# Fitting a helical minibinder to programmed cell death protein 5

The starting design was a helical minibinder of 68 residues that found no well-defined position on its target, programmed cell death protein 5 from an unclassified Amoebophrya. All structures and outcomes described here were computed, and none was tested experimentally.

Target sequence: MDAREEAHAKQAAQMQHSQEQQMEAMKAQREQQEARENQKKMIIRQLLEPEALERLSRIGLVKKEKQDAIEEAIIRKVQAGALSTKMDDNTLVKMIDELDASSANSRNVKIQRKRQDSDDDLDLDD

Starting binder sequence: SPENRRRIRRLIERIRRLAERIRRAKREGDDREARRAYFAAIRALLAGLLAGAPNEDFMEGDEILMSA

Co-folded model of the target and the binder:
């Protein structure tokens, strides 16, 4: 009688199924994150003059973390409504210098409150 | 969500139309109002992305943005 082996086989099959579900969920999450990163970069491409975009790309080849910080700074500037024209290379360099100076003096700046409100009008006008 | 997908699609279409108006207004010498509207629309799109809108809501818009 194989009752013990049958129970073992069912347990193993359930474990394998659960691992396959976890692997599939992790793959889907990774794909979503990559797509979101690509969408963010496409939006940033619309915000920079070609020379500034080339500089940002070169920075990313050397230090991806620095590229990410610069992109976050650009996003903050856009969200604050501080951009009314594409960012040229000179403006990008000034922002990078400000980030470098701030980073040299920075402490733990990752303490964040989770509450945020949408302040801007999201109605679409034609 | 289908509601967000429609909203994002309309926003991206507005961005495309504003980019065309900016190119035309440049020839006529005054593109300030169209450019301001352009960046306001991009700001709204970015706010949706950062709020965690699903990637499928942006899929059609990626092609439009790449062609612009």
């Amino acid at each position: 009688m194989d009752a013990r082996e049958e129970a073992h086989a069912k347990q193993a099959a359930q474990m394998q199924h659960s691992q396959e579900q976890q692997m599939e969920a992790m793959k889907a999450q990774r794909e979503q994150q990559e797509a979101r990163e690509n969408q963010k970069k496409m939006i940033i491409r619309q915000l920079l003059e070609p020379e500034a975009l080339e500089r940002l790309s070169r920075i990313g080849l050397v230090k991806k973390e620095k590229q990410d910080a610069i992109e976050e700074a650009i996003i903050r500037k856009v969200q604050a409504g501080a951009l009314s024209t594409k960012m040229d290379d000179n403006t990008l360099v000034k922002m990078i210098d400000e980030l470098d100076a701030s980073s040299a003096n920075s402490r733990n700046v990752k303490i964040q409150r989770k509450r945020q409100d949408s302040d801007d009008d999201l109605d679409l006008d034609d | 969500s289908p509601e967000n997908r429609r909203r994002i699609r309309r926003l991206i279409e507005r961005i495309r139309r504003l980019a065309e108006r900016i190119r035309r207004a440049k020839r006529e010498g005054d593109d300030r109002e169209a450019r301001r509207a352009y960046f306001a629309a991009i700001r709204a799109l970015l706010a949706g992305l950062l709020a965690g809108a699903p990637n499928e809501d942006f899929m059609e818009g990626d092609e439009i943005l790449m062609s612009a």

Each round changed the binder's best version so far, called the current lead.

## Round 1: Y38V+L46E+F58L

When Y38V+L46E+F58L was introduced into the starting design, predicted binding declined. The changes removed aromatic rings from helices 2 and 3 and replaced a helix 2 leucine with an acid. Neither design was reliably placed, so contacts could not explain the decline.

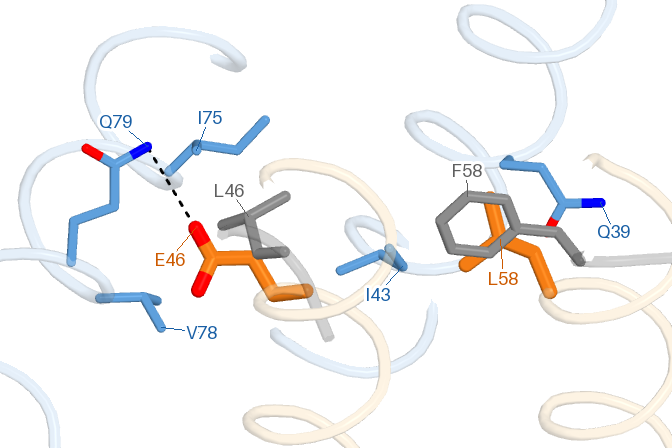
L46E and F58L near target Q39, I43, I75, V78 and Q79, with old side chains gray, new ones orange and target residues blue. Throughout, dashed lines are the polar contacts of just the one model drawn; the text goes by what most predictions agree on, which may be fewer bonds.

## Round 2: R36E

Binding was modeled for R36E, which neither helped nor hurt appreciably. Reversing this charge on the binder's helix 2 left its position unresolved, and the starting design remained the current lead.

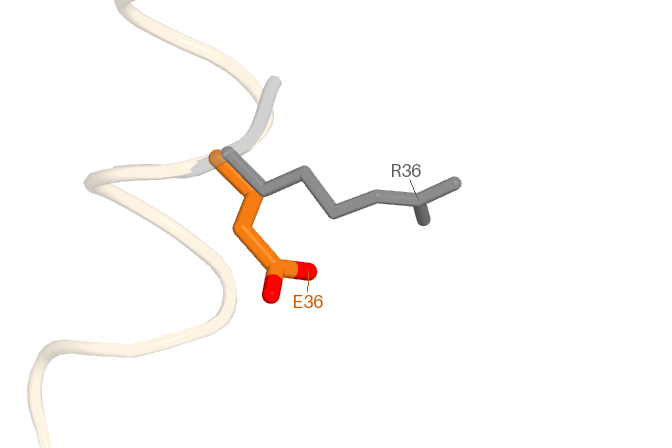
The binder's R36E, with no target residue close enough to draw.

## Round 3: R35E

The change was R35E, and the predicted hold on the target was far tighter. The binder now settled with helices 2 and 3 against the target, and its E35 rested on T85 in a target loop. An acid may suit the neighborhood of target K86 better than arginine does, although no salt bridge appeared. This variant became the current lead.

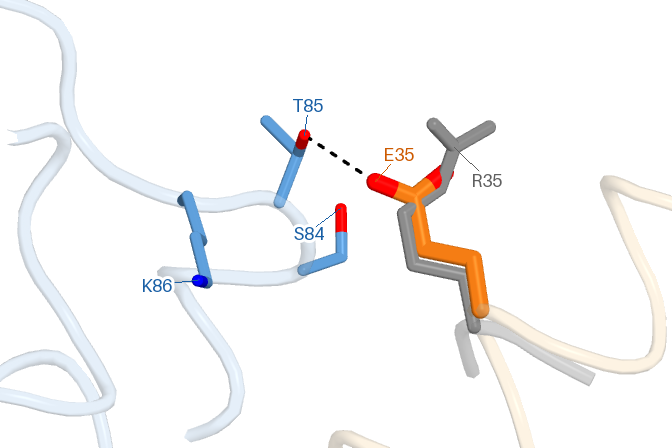
R35E beside target S84, T85 and K86.

## Round 4: L46F+F58S

The modeled complex suggested that L46F+F58S greatly loosened binding. In the current lead, binder L46 lay against target I43, I75, V78 and Q79, while binder F58 covered target Q39, M42 and I43. The variant had no dependable placement. Crowding at the first site or lost hydrophobic surface at the second could have been responsible.

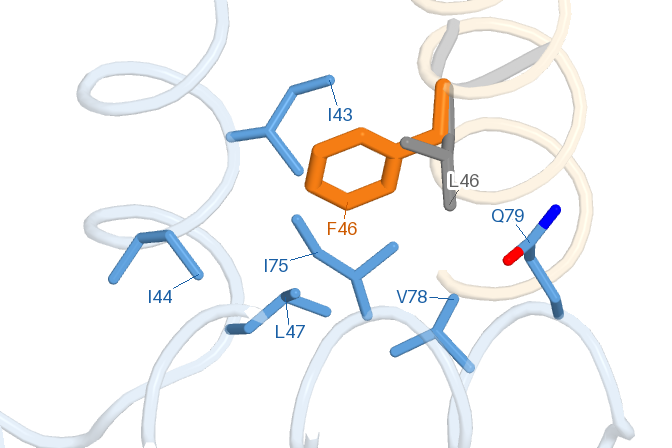
L46F laid onto the earlier design's pose, among target I43, I44, L47, I75, V78 and Q79.

## Round 5: L46Y+P54L+D62E

With L46Y+P54L+D62E, the binder was predicted to hold the target far less firmly. Tyrosine lost the leucine's contact with target V78, perhaps because a ring fitted poorly there. Binder E62 kept the hydrogen bond to target Q46 but left target M42, and L54, in the binder's loop, only grazed target Q39.

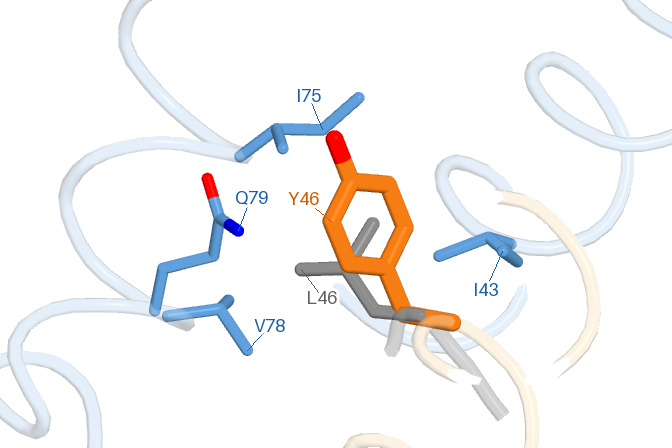
L46Y with target I43, I75, V78 and Q79.

## Round 6: F39A+L45K

With F39A+L45K, the modeled binder gripped about as well as before, and the changes were not kept. Binder F39 had spread across target L47, L83, S84 and T85, whereas alanine reached only S84. Binder K45 retained contact with target I43 and added a hydrogen bond to target Q46. Either the ring was dispensable or the lysine offset its loss.

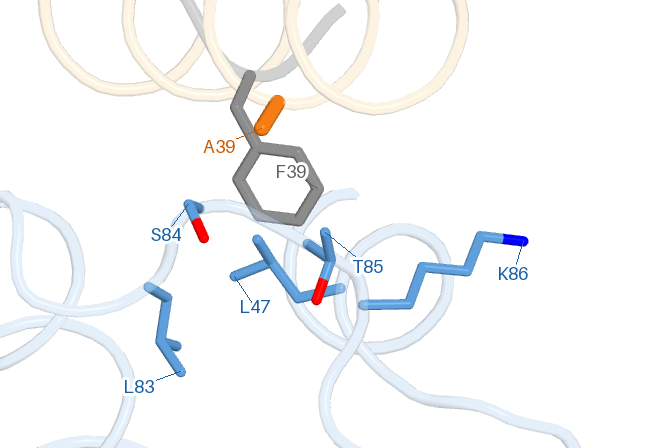
F39A facing target L47 and L83 through K86.

## Round 7: R43I+L45W

When R43I+L45W entered the current lead, computed binding declined. These helix 2 positions still met target V78 and I43, respectively. Elsewhere, binder L50 gained target I75, but binder E35 and M59 left target T85 and M42, and binder Y38 lost its hydrogen bond to the backbone of target Q46. The new side chains may have disturbed how the helices sat.

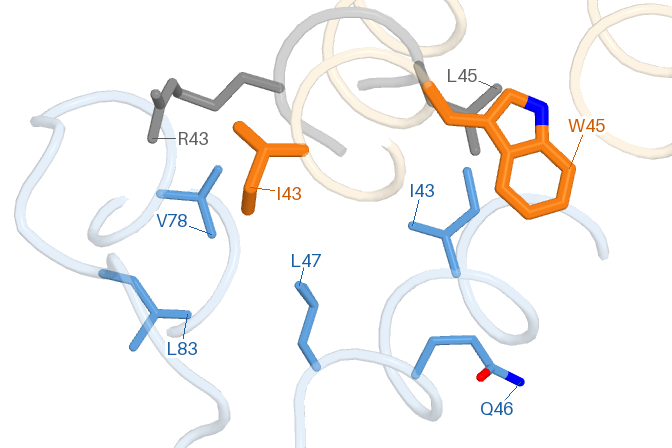
R43I and L45W near target I43, Q46, L47, V78 and L83.

## Round 8: A53P+F58W

Binding was computed for A53P+F58W, which hurt it severely. Although larger than phenylalanine, tryptophan lost target M42. The binder's loop brushed target R36 at position 53, instead of Q39, and met it through P54. Binder L49 also left target I43, and binder N55 lost its hydrogen bond to target Q39. Either ring bulk or a stiffer loop might have spoiled the fit.

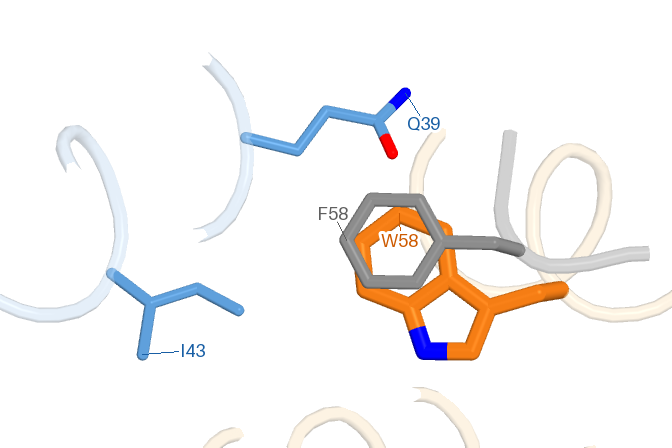
F58W near target Q39 and I43, with the old binder laid onto the new pose.

## Round 9: I42V+L50F+F58L

The changes were I42V+L50F+F58L, and the predicted hold was far looser. Binder V42 preserved contact with target Q46 and L47, and binder F50 added target I75. Binder L58, however, reached only target Q39, giving up M42 and I43, and binder M59 also left M42. Uncovering that hydrophobic patch was a plausible cause, though not an isolated one.

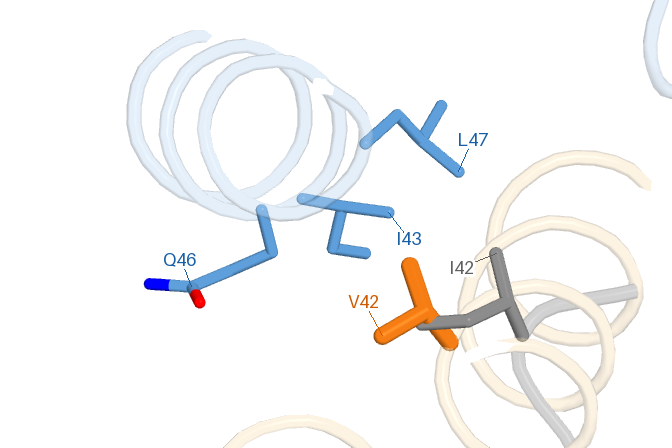
I42V with target I43, Q46 and L47.

## Round 10: F39S+F58S

Modeling suggested that F39S+F58S loosened binding sharply. One ring had covered target L47 and the loop around S84, the other the target helix around M42. Small, polar serines offer little surface to bury, and the binder could no longer be placed with confidence.

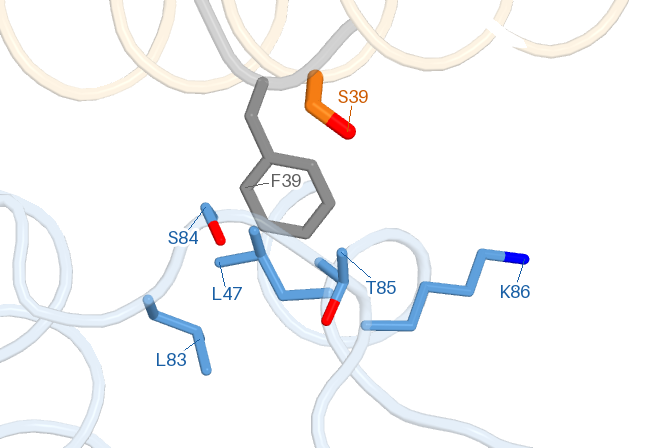
F39S with target L47 and L83 through K86.

## Round 11: G52R+D62I

With G52R+D62I, the binder held the target more firmly in the prediction. On helix 3, isoleucine gave up the aspartate's hydrogen bond to target Q46 but stayed against target M42, plausibly a better match for that nonpolar side chain. In the binder's loop, arginine lay against target R36, which glycine had only skimmed, although this brought like charges together. Both changes were carried forward.

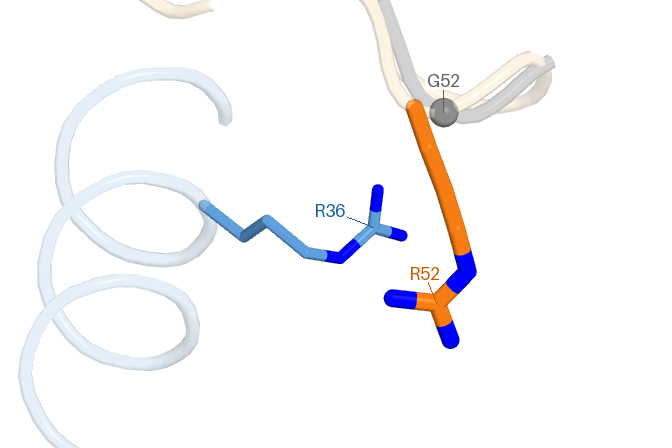
G52R beside target R36.

## Round 12: E35R+L49E

With E35R+L49E, the predicted grip was far worse. Binder L49, on helix 2, had contacted target R36, Q39, K40 and I43. Glutamate made no lasting contact there, despite the basic residues nearby. The restored binder R35 left target T85 and scarcely reached S84, undoing the change favored in round 3, so both changes may have contributed.

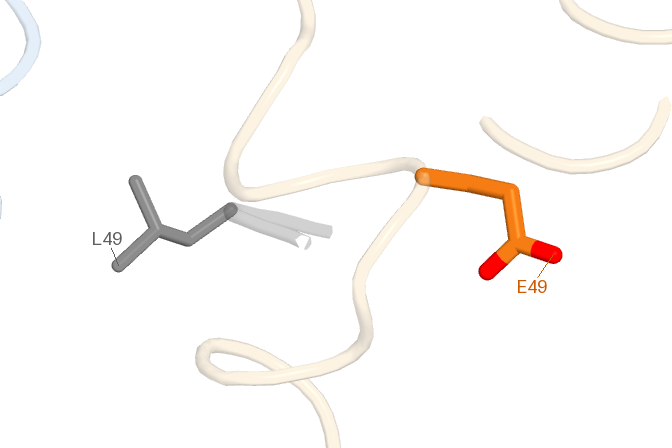
L49E with the old binder laid onto the new pose and no target residue close enough to draw.

## Round 13: L45I+L50Q+M59Q

When L45I+L50Q+M59Q was introduced, predicted binding fell steeply. Binder I45 met target I43 and binder Q50 remained marginal, while binder Q59 exchanged packing against target M42 for a hydrogen bond to target Q39. The binder shifted, and its I42, L49 and N55 lost interactions with target Q46, I43 and Q39, respectively. The new contacts apparently did not compensate.

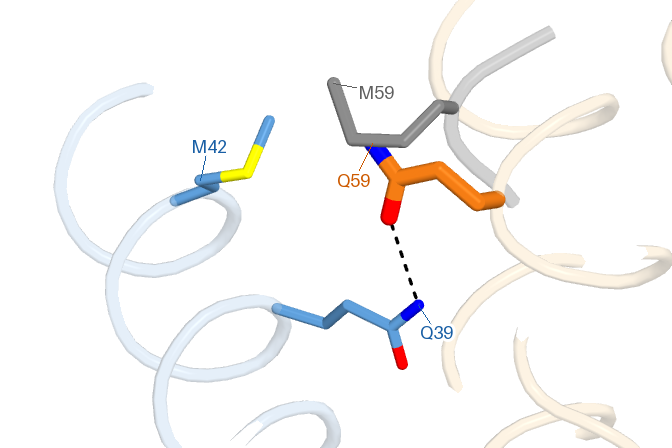
M59Q near target Q39 and M42.

## Round 14: Y38F+L49Y+I62F

Binding was modeled for Y38F+L49Y+I62F, which helped it. Binder Y49 kept the leucine's partners and added a backbone hydrogen bond with target R36, while binder F62 spanned target M42 and Q46. Binder F38, lacking the hydroxyl, no longer hydrogen-bonded to that glutamine. Broader aromatic packing may have outweighed this loss, though no single change could be credited. The variant became the current lead.

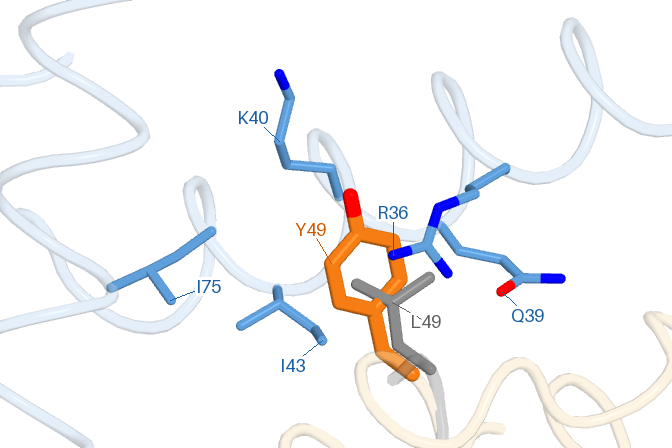
L49Y among target R36, Q39, K40, I43 and I75.

## Round 15: L46D+R52L+F62M

The changes were L46D+R52L+F62M, and the computed hold was much looser. Binder D46 hydrogen-bonded to target Q79 but abandoned I43, I75 and V78, a nonpolar cluster unlikely to welcome a charge. Binder L52 lost target R36, binder M62 lost target M42, and binder Y49 shed its backbone hydrogen bond and part of its packing.

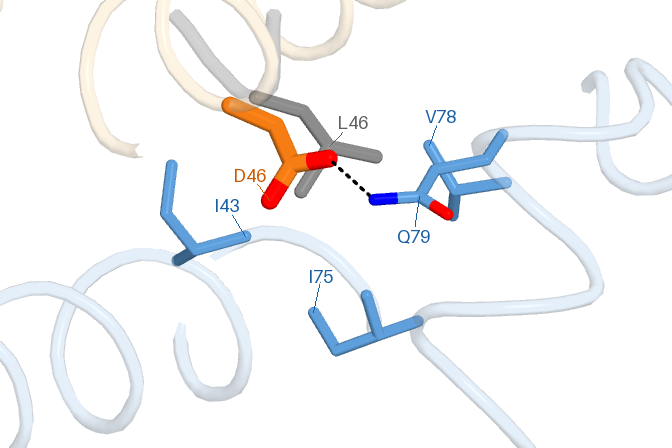
L46D with target I43, I75, V78 and Q79.

## Round 16: R52G

The modeled complex suggested that R52G left binding essentially unchanged. Glycine gave up most of the contact with target R36 but also removed the like-charge pairing, effects that may have canceled. This pointed to D62I as the likelier source of the gain in round 11, although the background had since changed. The current lead kept R52.

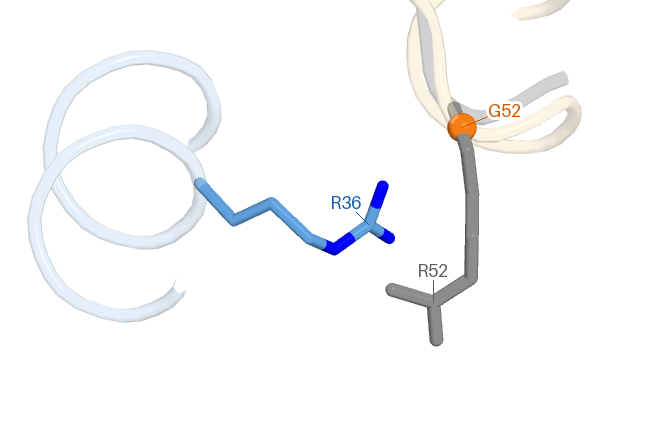
R52G beside target R36.

## Round 17: E35P+L46E+F58Q

With E35P+L46E+F58Q, the binder was expected to hold the target far less firmly. It no longer had a defined position. Polar side chains replaced the leucine and phenylalanine that had shared target I43, and proline, which tends to disrupt helices, replaced the glutamate that had rested on target T85. Any of these could have contributed.

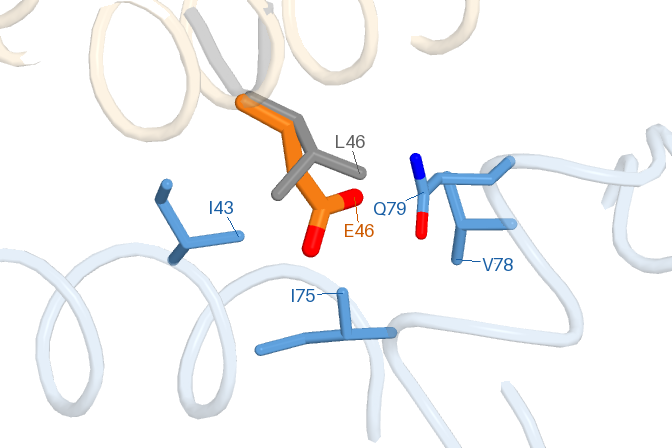
L46E laid onto the earlier design's pose, near target I43, I75, V78 and Q79.

## Round 18: R52Y+N55H+F58Q

With R52Y+N55H+F58Q, the modeled binder gripped far worse. Binder Q58 lost target M42 and I43, binder H55 lacked the asparagine's hydrogen bond to target Q39, and binder Y52 found no stable partner. Binder I42 and F62 gained contact with target I43, apparently too little to replace what was lost.

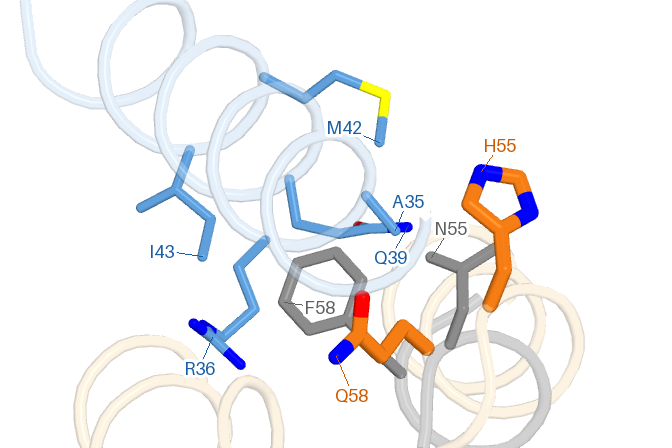
F58Q and N55H with target A35, R36, Q39, M42 and I43.

## The final design and what the target favors

The best design was that of round 14, which differed from the start by R35E+Y38F+L49Y+G52R+D62F. It was predicted to bind far better than the starting design, through a confidently modeled interface.

Final binder sequence: SPENRRRIRRLIERIRRLAERIRRAKREGDDREAERAFFAAIRALLAGYLARAPNEDFMEGFEILMSA

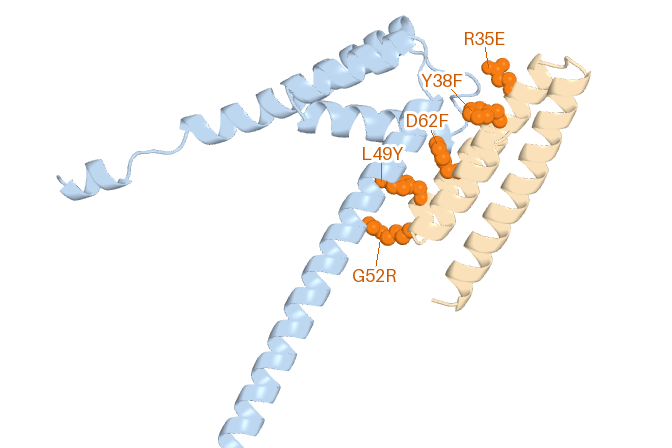
The final complex, with the target pale blue, the binder pale orange and side chains that differ from the start as orange spheres.

The predictions favored a closely fitted hydrophobic face centered on target I43. Leucine at binder position 46 bridged target I43, I75 and V78, and phenylalanine at binder position 58 covered target Q39, M42 and I43. Every variant that replaced either fared worse, though always in company with other changes. Around this core, the favored binder had aromatic Y49 along the target helix from R36 to I43, nonpolar M59 and F62 against target M42, and I42 against target Q46 and L47.

At the edges, the predictions favored glutamate over arginine at binder position 35, beside target T85, the only gain traced to a single change. Binder N55 supplied a hydrogen bond to target Q39. Binder position 52 accepted arginine or glycine, and binder F39 could become alanine, at least alongside L45K.

On this evidence, the predictions favored avoiding acids or rings at binder position 46, smaller, polar or bulkier replacements for F58, an acid at position 49, and trading the packing against target M42 for a hydrogen bond.